Researcher: The target is a TfoX N-terminal domain-containing protein from Bacillaceae.

Target sequence: MEGTIERFESLRTELINHYEATKGSIFGHKGLKVQGKVFVFYNEPNIVVKLKSDDVVRALKLNGAKNFDPMGGKPMREWVEIPYGDHQQWFEYSLKGMAYVKSLLKK

Starting nanobody: QVQLVETGGGLVQAGGSLRLSCAASGSTSSIAMLGWFRQAPGKEREFVATISVSDGTTYYADSVKGRFTISRDNGKNMVYLQMHSLKPEDTAIYYCAALVPSPYRGRGMNEYWGQGTQVTVSS

Folding the sequences together gives this model.
């Protein structure tokens, strides 16, 4: 039976093996990096992904999605927390996040 | 800018206890999480424990669960790591760390690190 962490680990394996991602973490949360920068991490039972503004707008239309709010009252504009209920969308948004974060780094 | 200074490291026998302290200064109202990480010689720095500033939720690496306790003092910008039942495998430089979300577009979350304090557990 596949659980929430298992879904994330499957996504993680695919992005590492077949795309530009590498293993990563941020502050103890399992995640993925592109060119040394975190673009997605697991915040049980959800993922948190960094997205450009038009992708943020689309992601926030997913049921239960919200801006990541680690300060408790000051949501981060470019980080979207996507719940397990939308897990079929996790891979697509992780790819969008990888592309966005890569675009912010100097080539 | 956040500055972090660790104290309390030292030499202790296996089975012993030690308490690490970390003083945070600078833009401390911007800190979302505080934590402890460690790095043993020849190994990558690894997660030990974190605490959320907003709600006090704690997380621990499996290797330290039940032996280490992270806590903080809101009024003094202090974070602590109480270590019990120390093992030689706990020998490492221990780093205090802060996670600070960036309010600016195009920027992510920043990690600030102290200089570290050595913990040596003798057998």

Modeller: All structures and outcomes here are computed predictions, with no experimental confirmation.

Researcher: Numbering each chain sequentially, does the binder mutation M109W compromise predicted binding?

Modeller: Yes, it does, so the starting design remains the parent sequence. In CDR3, Met109 lies against the target's Ile26, Phe41, Phe68, Met76 and Trp79. Tryptophan reaches target Pro70 but loses Phe41 and Trp79, and hydrogen bonds from binder Gly106 and Glu111 disappear. The rigid ring probably fits less well than flexible methionine.

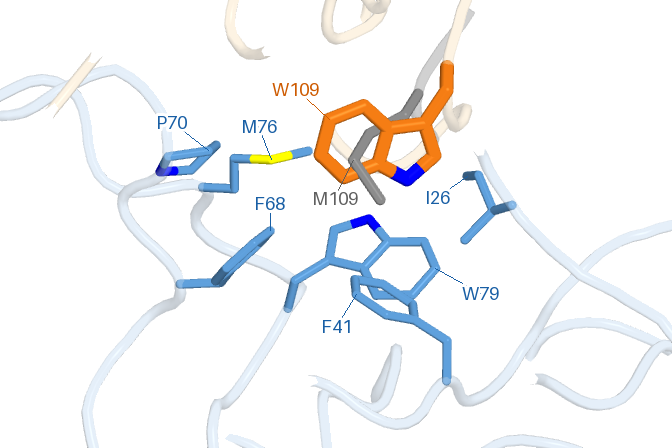
M109W near target Ile26, Phe41, Pro70 and Trp79, with the old side chain gray, the new one orange and target residues blue. The close-ups each come from a single predicted structure, whose polar contacts are dashed; a bond that most other predictions lack is treated as absent in the text.

Researcher: Does S52F/G108F gain or lose affinity?

Modeller: It loses a great deal of predicted affinity and is dropped. Binder Ser52 has no stable contact, and Gly108 only grazes target Lys50, Met76 and Trp79. The variant cannot be placed reliably, so contacts don't explain the loss.

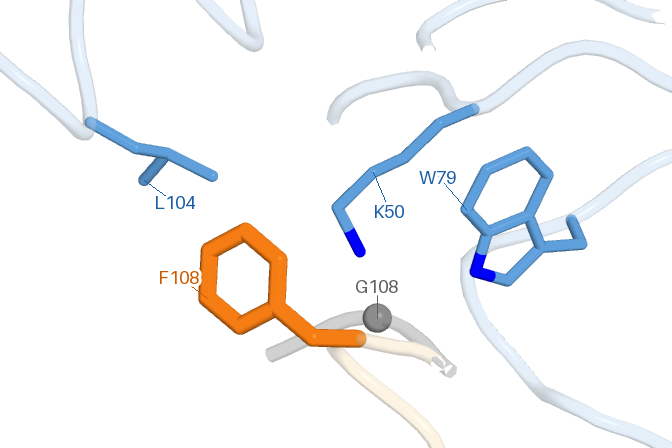
G108F near target Lys50, Trp79 and Leu104.

Researcher: Is A32T enhancing, neutral or detrimental?

Modeller: Strongly detrimental to predicted binding, so alanine stays. In CDR1, Ala32 rests against target Pro70 and Met71. Threonine yields no dependable complex; its branched, polar side chain may not fit that nonpolar spot.

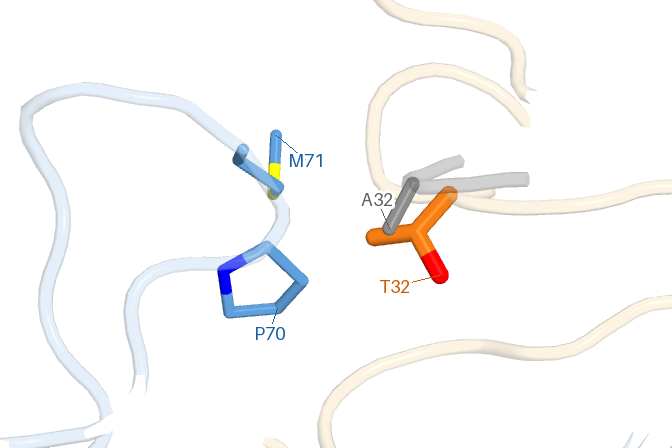
A32T near target Pro70 and Met71.

Researcher: Does S54G compromise modelled binding?

Modeller: No, it roughly matches the parent sequence and isn't kept. In CDR2, Ser54 skims target Pro70, Met71 and Gly72. Glycine forms a backbone-to-backbone hydrogen bond with Pro70, and binder Tyr59 meets target His29, without a clear net benefit.

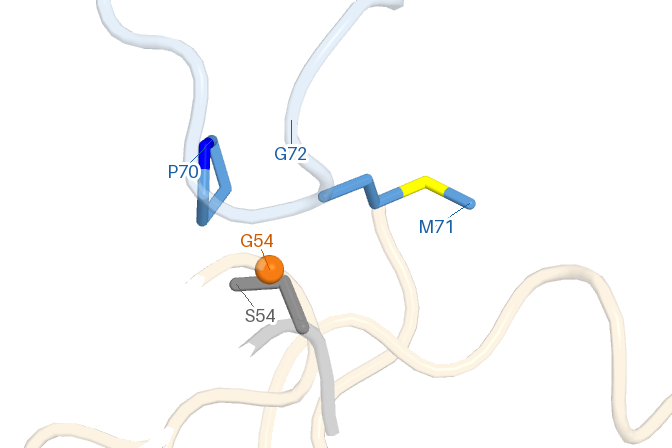
S54G near target Pro70, Met71 and Gly72.

Researcher: Does S30R/S52F/S54G gain or lose affinity?

Modeller: It gains predicted affinity and becomes the parent sequence. Binder Arg30 leans on target Met71, which serine only brushed. Phe52 adds contacts with target His29, Phe68 and Pro70, while Gly54 bonds to that proline's backbone. Covering those rings plausibly outweighs binder Met109 leaving target Phe41 and Phe68 and binder Glu111 losing its hydrogen bond, though no single mutation can take the credit.

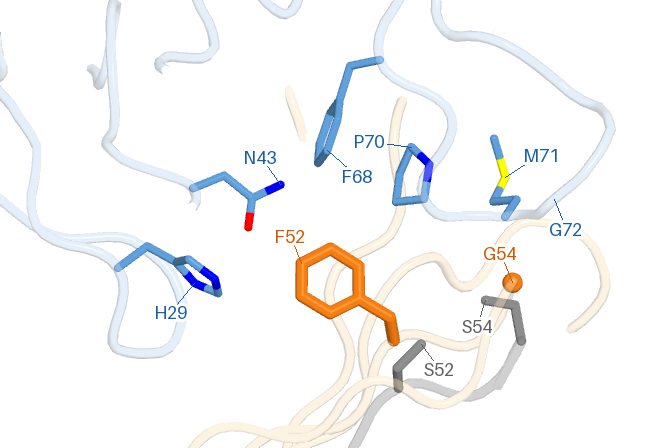
S52F/S54G near target His29, Phe68 and Pro70.

Researcher: How would you classify T50L?

Modeller: Strongly detrimental in the prediction, so it is discarded. In CDR2, Thr50 lightly touches target Phe27 and His29. Leucine gives no trustworthy pose, perhaps because there is little room beside those rings.

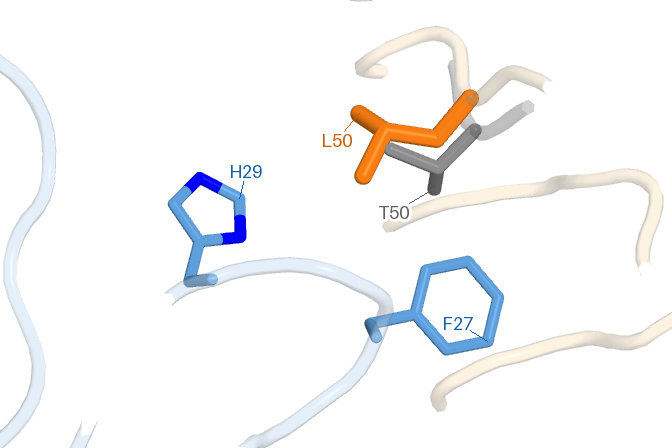
T50L near target Phe27 and His29.

Researcher: Does S29Y/G35K/L99F compromise predicted binding?

Modeller: Yes, severely, and the parent sequence stands. Binder Ser29 makes a backbone hydrogen bond to target Lys74, Gly35 grazes target Phe27, and Leu99 contacts target Ile26 and Phe27. The variant's placement is uncertain. Charge or bulk around Phe27 could be responsible, but this round doesn't separate the mutations.

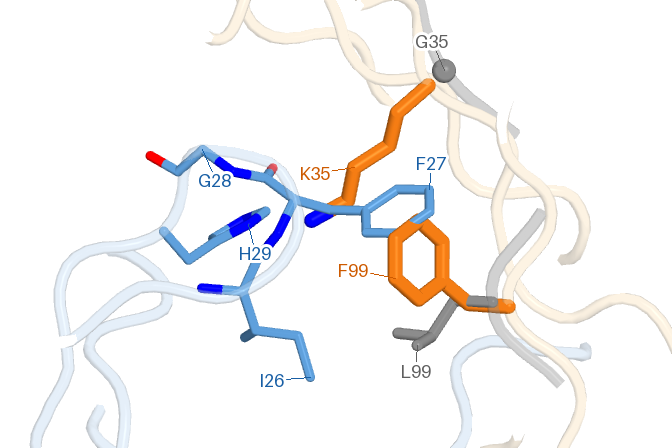
G35K/L99F laid onto the earlier design's pose, near target Ile26, Phe27 and His29.

Researcher: Does M33I/G54I gain or lose affinity?

Modeller: Predicted affinity falls sharply, and neither mutation is kept. Binder Met33 sits against target Phe27 and Phe68, and Gly54 bonds to target Pro70. No reliable complex emerges; branching close to the backbone might be awkward at either position.

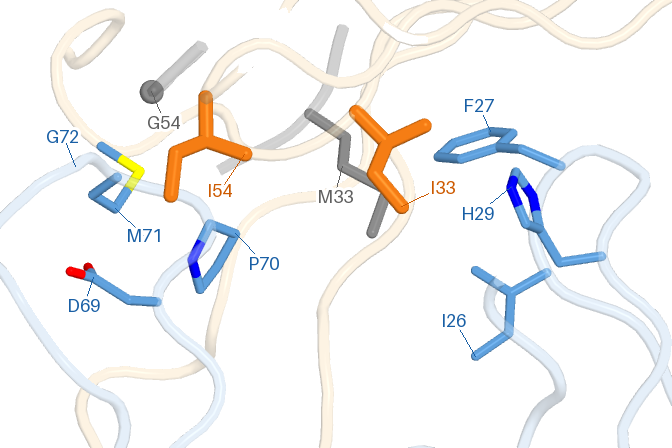
M33I/G54I near target Phe27, His29, Pro70 and Met71.

Researcher: Is L99F/E111Q enhancing, neutral or detrimental?

Modeller: Strongly detrimental to computed affinity, so both are dropped. Binder Leu99 and Glu111 each contact target Phe27, and the variant finds no convincing pose. L99F appears in another large loss here, which suggests crowding without isolating it.

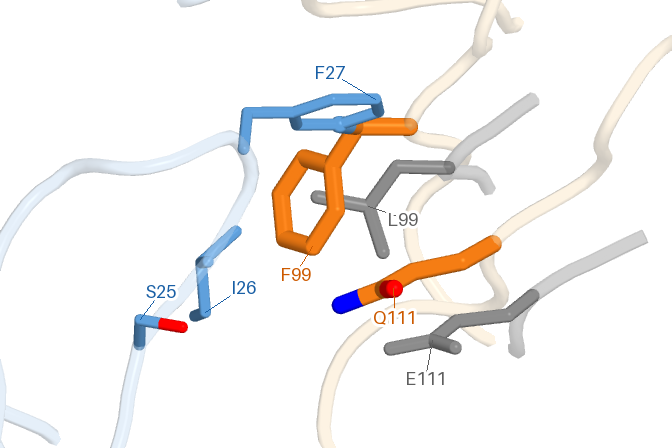
L99F/E111Q near target Ser25, Ile26 and Phe27.

Researcher: Does S29G/T50V compromise expected binding?

Modeller: Yes, greatly, leaving the parent sequence unchanged. Binder Gly29 loses serine's backbone bond to target Lys74. Val50 presses on target Phe27, which threonine only skimmed, but lacks a hydroxyl. A looser CDR1 or the missing polar group could account for the loss.

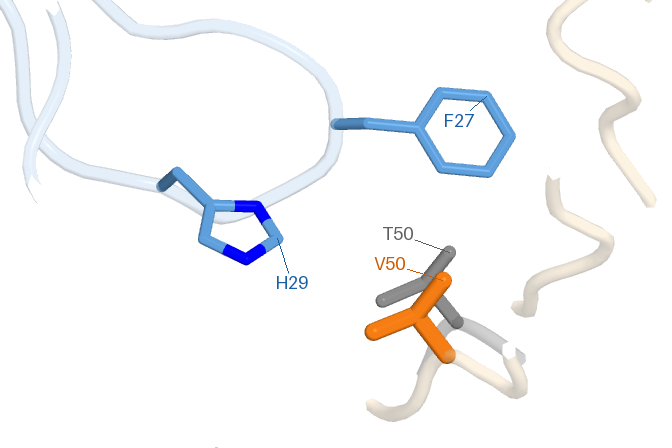
T50V near target Phe27 and His29.

Researcher: Does P101S gain or lose affinity?

Modeller: It gains predicted affinity and is carried forward. Serine at this CDR3 position touches target Met71 and Met76 just as proline does, so the contacts don't explain the gain. Removing proline's backbone constraint may let the loop settle better.

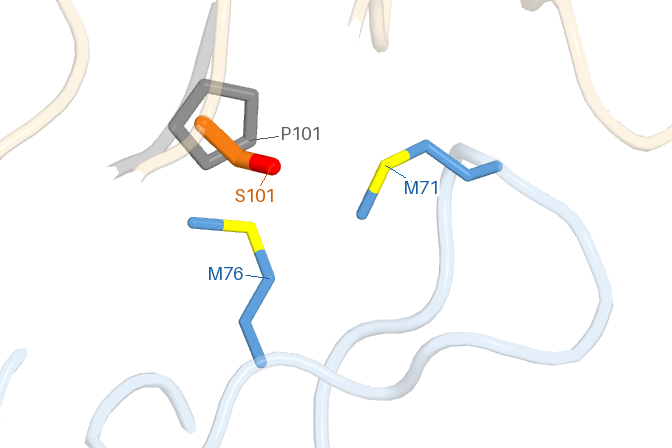
P101S near target Met71 and Met76.

Researcher: How would you classify A32Q/M33I/G106A?

Modeller: Strongly detrimental to modelled binding, and it is set aside. Binder Ala32 touches target Pro70, Met33 touches target Phe27, His29 and Phe68, and Gly106 bonds through its backbone to target Glu78. Any of these could be disturbed, but without a credible pose the cause stays open.

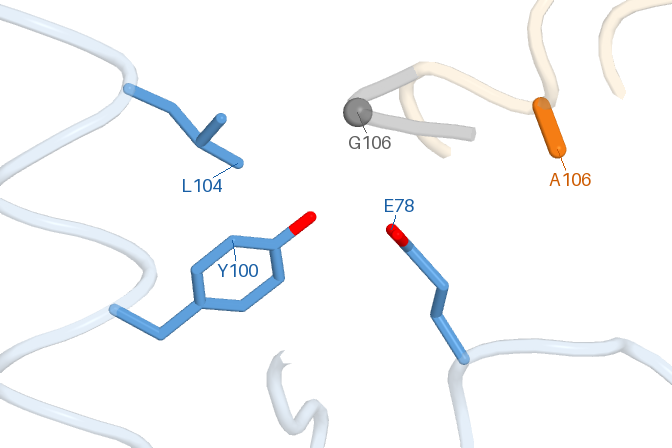
G106A laid onto the earlier design's pose, near target Glu78, Tyr100 and Leu104.

Researcher: Does G108F alone compromise predicted binding?

Modeller: No, it's an improvement and joins the parent sequence. Binder Gly108 only brushes target Lys50, whereas phenylalanine reaches the target's Lys37 and Lys50 and its helical Val101, Leu104 and Leu105. The ring probably covers a hydrophobic patch bordered by the lysines' carbon chains. Since S52F/G108F fares badly in the starting design, the benefit seems to depend on the surrounding sequence.

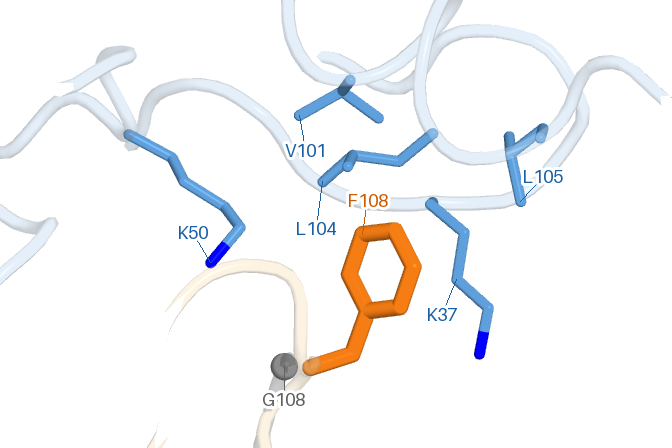
G108F near target Lys37, Lys50, Val101, Leu104 and Leu105.

Researcher: Does the reversion G54S gain or lose affinity?

Modeller: It loses substantial predicted affinity, so glycine stays. Serine keeps the backbone bond to target Pro70, adds another hydrogen bond there, and rests on Pro70 and Met71. Those contacts don't explain the loss. The two residues are about equal in the starting design, so glycine may matter only alongside later changes, such as binder Phe52.

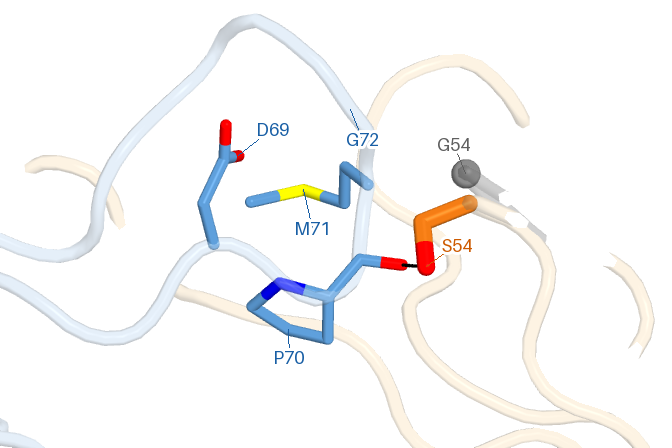
G54S near target Asp69, Pro70, Met71 and Gly72.

Researcher: Is Y59I/S101Q enhancing, neutral or detrimental?

Modeller: Enhancing, by prediction, and it becomes the parent sequence. In CDR2, Ile59 keeps tyrosine's contact with target His29 but gives up its hydrogen bond to Asn43. Binder Gln101 retains target Met71 and Met76, and its longer side chain bonds to the backbone of Lys74. Binder Thr50 also gains a bond to target Phe27's backbone, while binder Arg30 leaves target Met71. The new bonds may drive the gain, but neither mutation is tested alone.

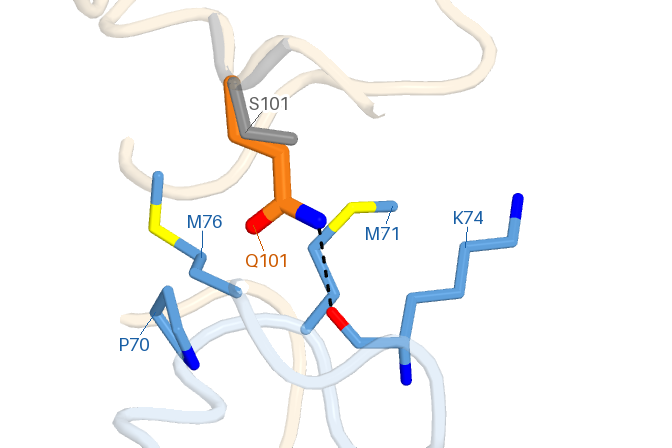
S101Q near target Met71, Lys74 and Met76.

Researcher: Does F108L compromise modelled binding?

Modeller: Yes, heavily, so phenylalanine is retained. Leucine still meets target Lys37 and Lys50 but loses Val101, Leu104 and Leu105. A new backbone bond from binder Gly106 to target Tyr100 doesn't compensate. Hydrophobicity apparently needs to come with enough reach to cover the helix.

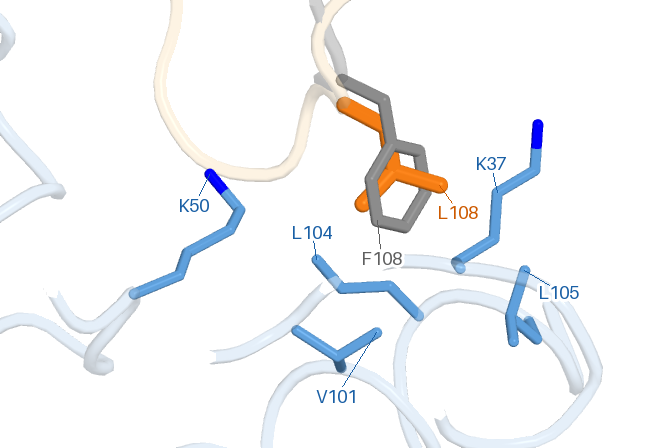
F108L near target Lys37, Lys50, Val101, Leu104 and Leu105.

Researcher: Does M33I/I59Y/F108R gain or lose affinity?

Modeller: It loses much predicted affinity and isn't adopted. Binder Ile33 keeps target Phe27 but loses His29 and Phe68. Binder Tyr59 regains its bond to target Asn43, while Arg108 leaves the helical patch and merely skims target Lys50 and Met76. Hydrogen bonds from binder Thr50 and Arg105 also vanish. A positive charge probably suits that lysine-edged patch poorly, though the blame can't be assigned to one mutation.

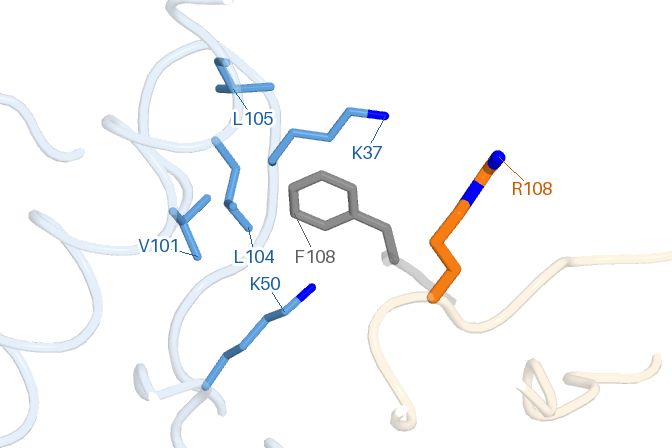
F108R near target Lys37, Lys50, Val101, Leu104 and Leu105.

Researcher: Which design is best overall?

Modeller: The one carrying S30R/S52F/S54G/Y59I/P101Q/G108F relative to the start. It is predicted to bind far better, with a confidently modelled interface.

Final sequence: QVQLVETGGGLVQAGGSLRLSCAASGSTSRIAMLGWFRQAPGKEREFVATIFVGDGTTIYADSVKGRFTISRDNGKNMVYLQMHSLKPEDTAIYYCAALVQSPYRGRFMNEYWGQGTQVTVSS

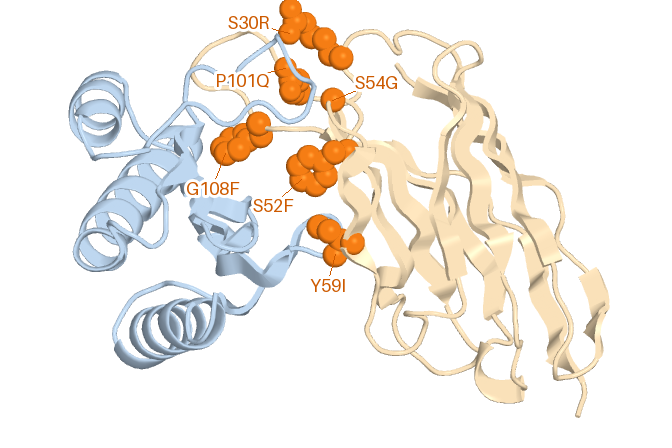
The whole final complex, with the target pale blue, the binder pale orange and side chains that differ from the start as orange spheres.

Researcher: What does this target want from a binder?

Modeller: The predictions favor a mostly nonpolar cradle for target Phe27, formed by binder Met33, Phe37, Phe47, Thr50, Ala97, Leu99 and Glu111. They favor phenylalanine at binder position 108 against target Val101, Leu104 and Leu105, and flexible methionine at 109 against target Met76 and Trp79. In combination, they also favor binder Phe52 against target His29, Phe68 and Pro70, with glycine at binder 54 and small alanine at 32 beside that proline. At binder 101, they prefer a polar residue to proline, with glutamine reaching target Lys74's backbone. Backbone bonds from binder Ser29, Gly106 and Arg107 hold target Lys74, Glu78 and Lys50.

They disfavor threonine at binder position 32, leucine at 50 or 108, tryptophan at 109 and, in the improved design, serine at 54. Isoleucine at 33 and extra bulk or charge around target Phe27 also look risky, although that evidence comes mostly from combined mutations. Added contacts alone don't guarantee better predicted binding, and a mutation's effect can change with the sequence around it.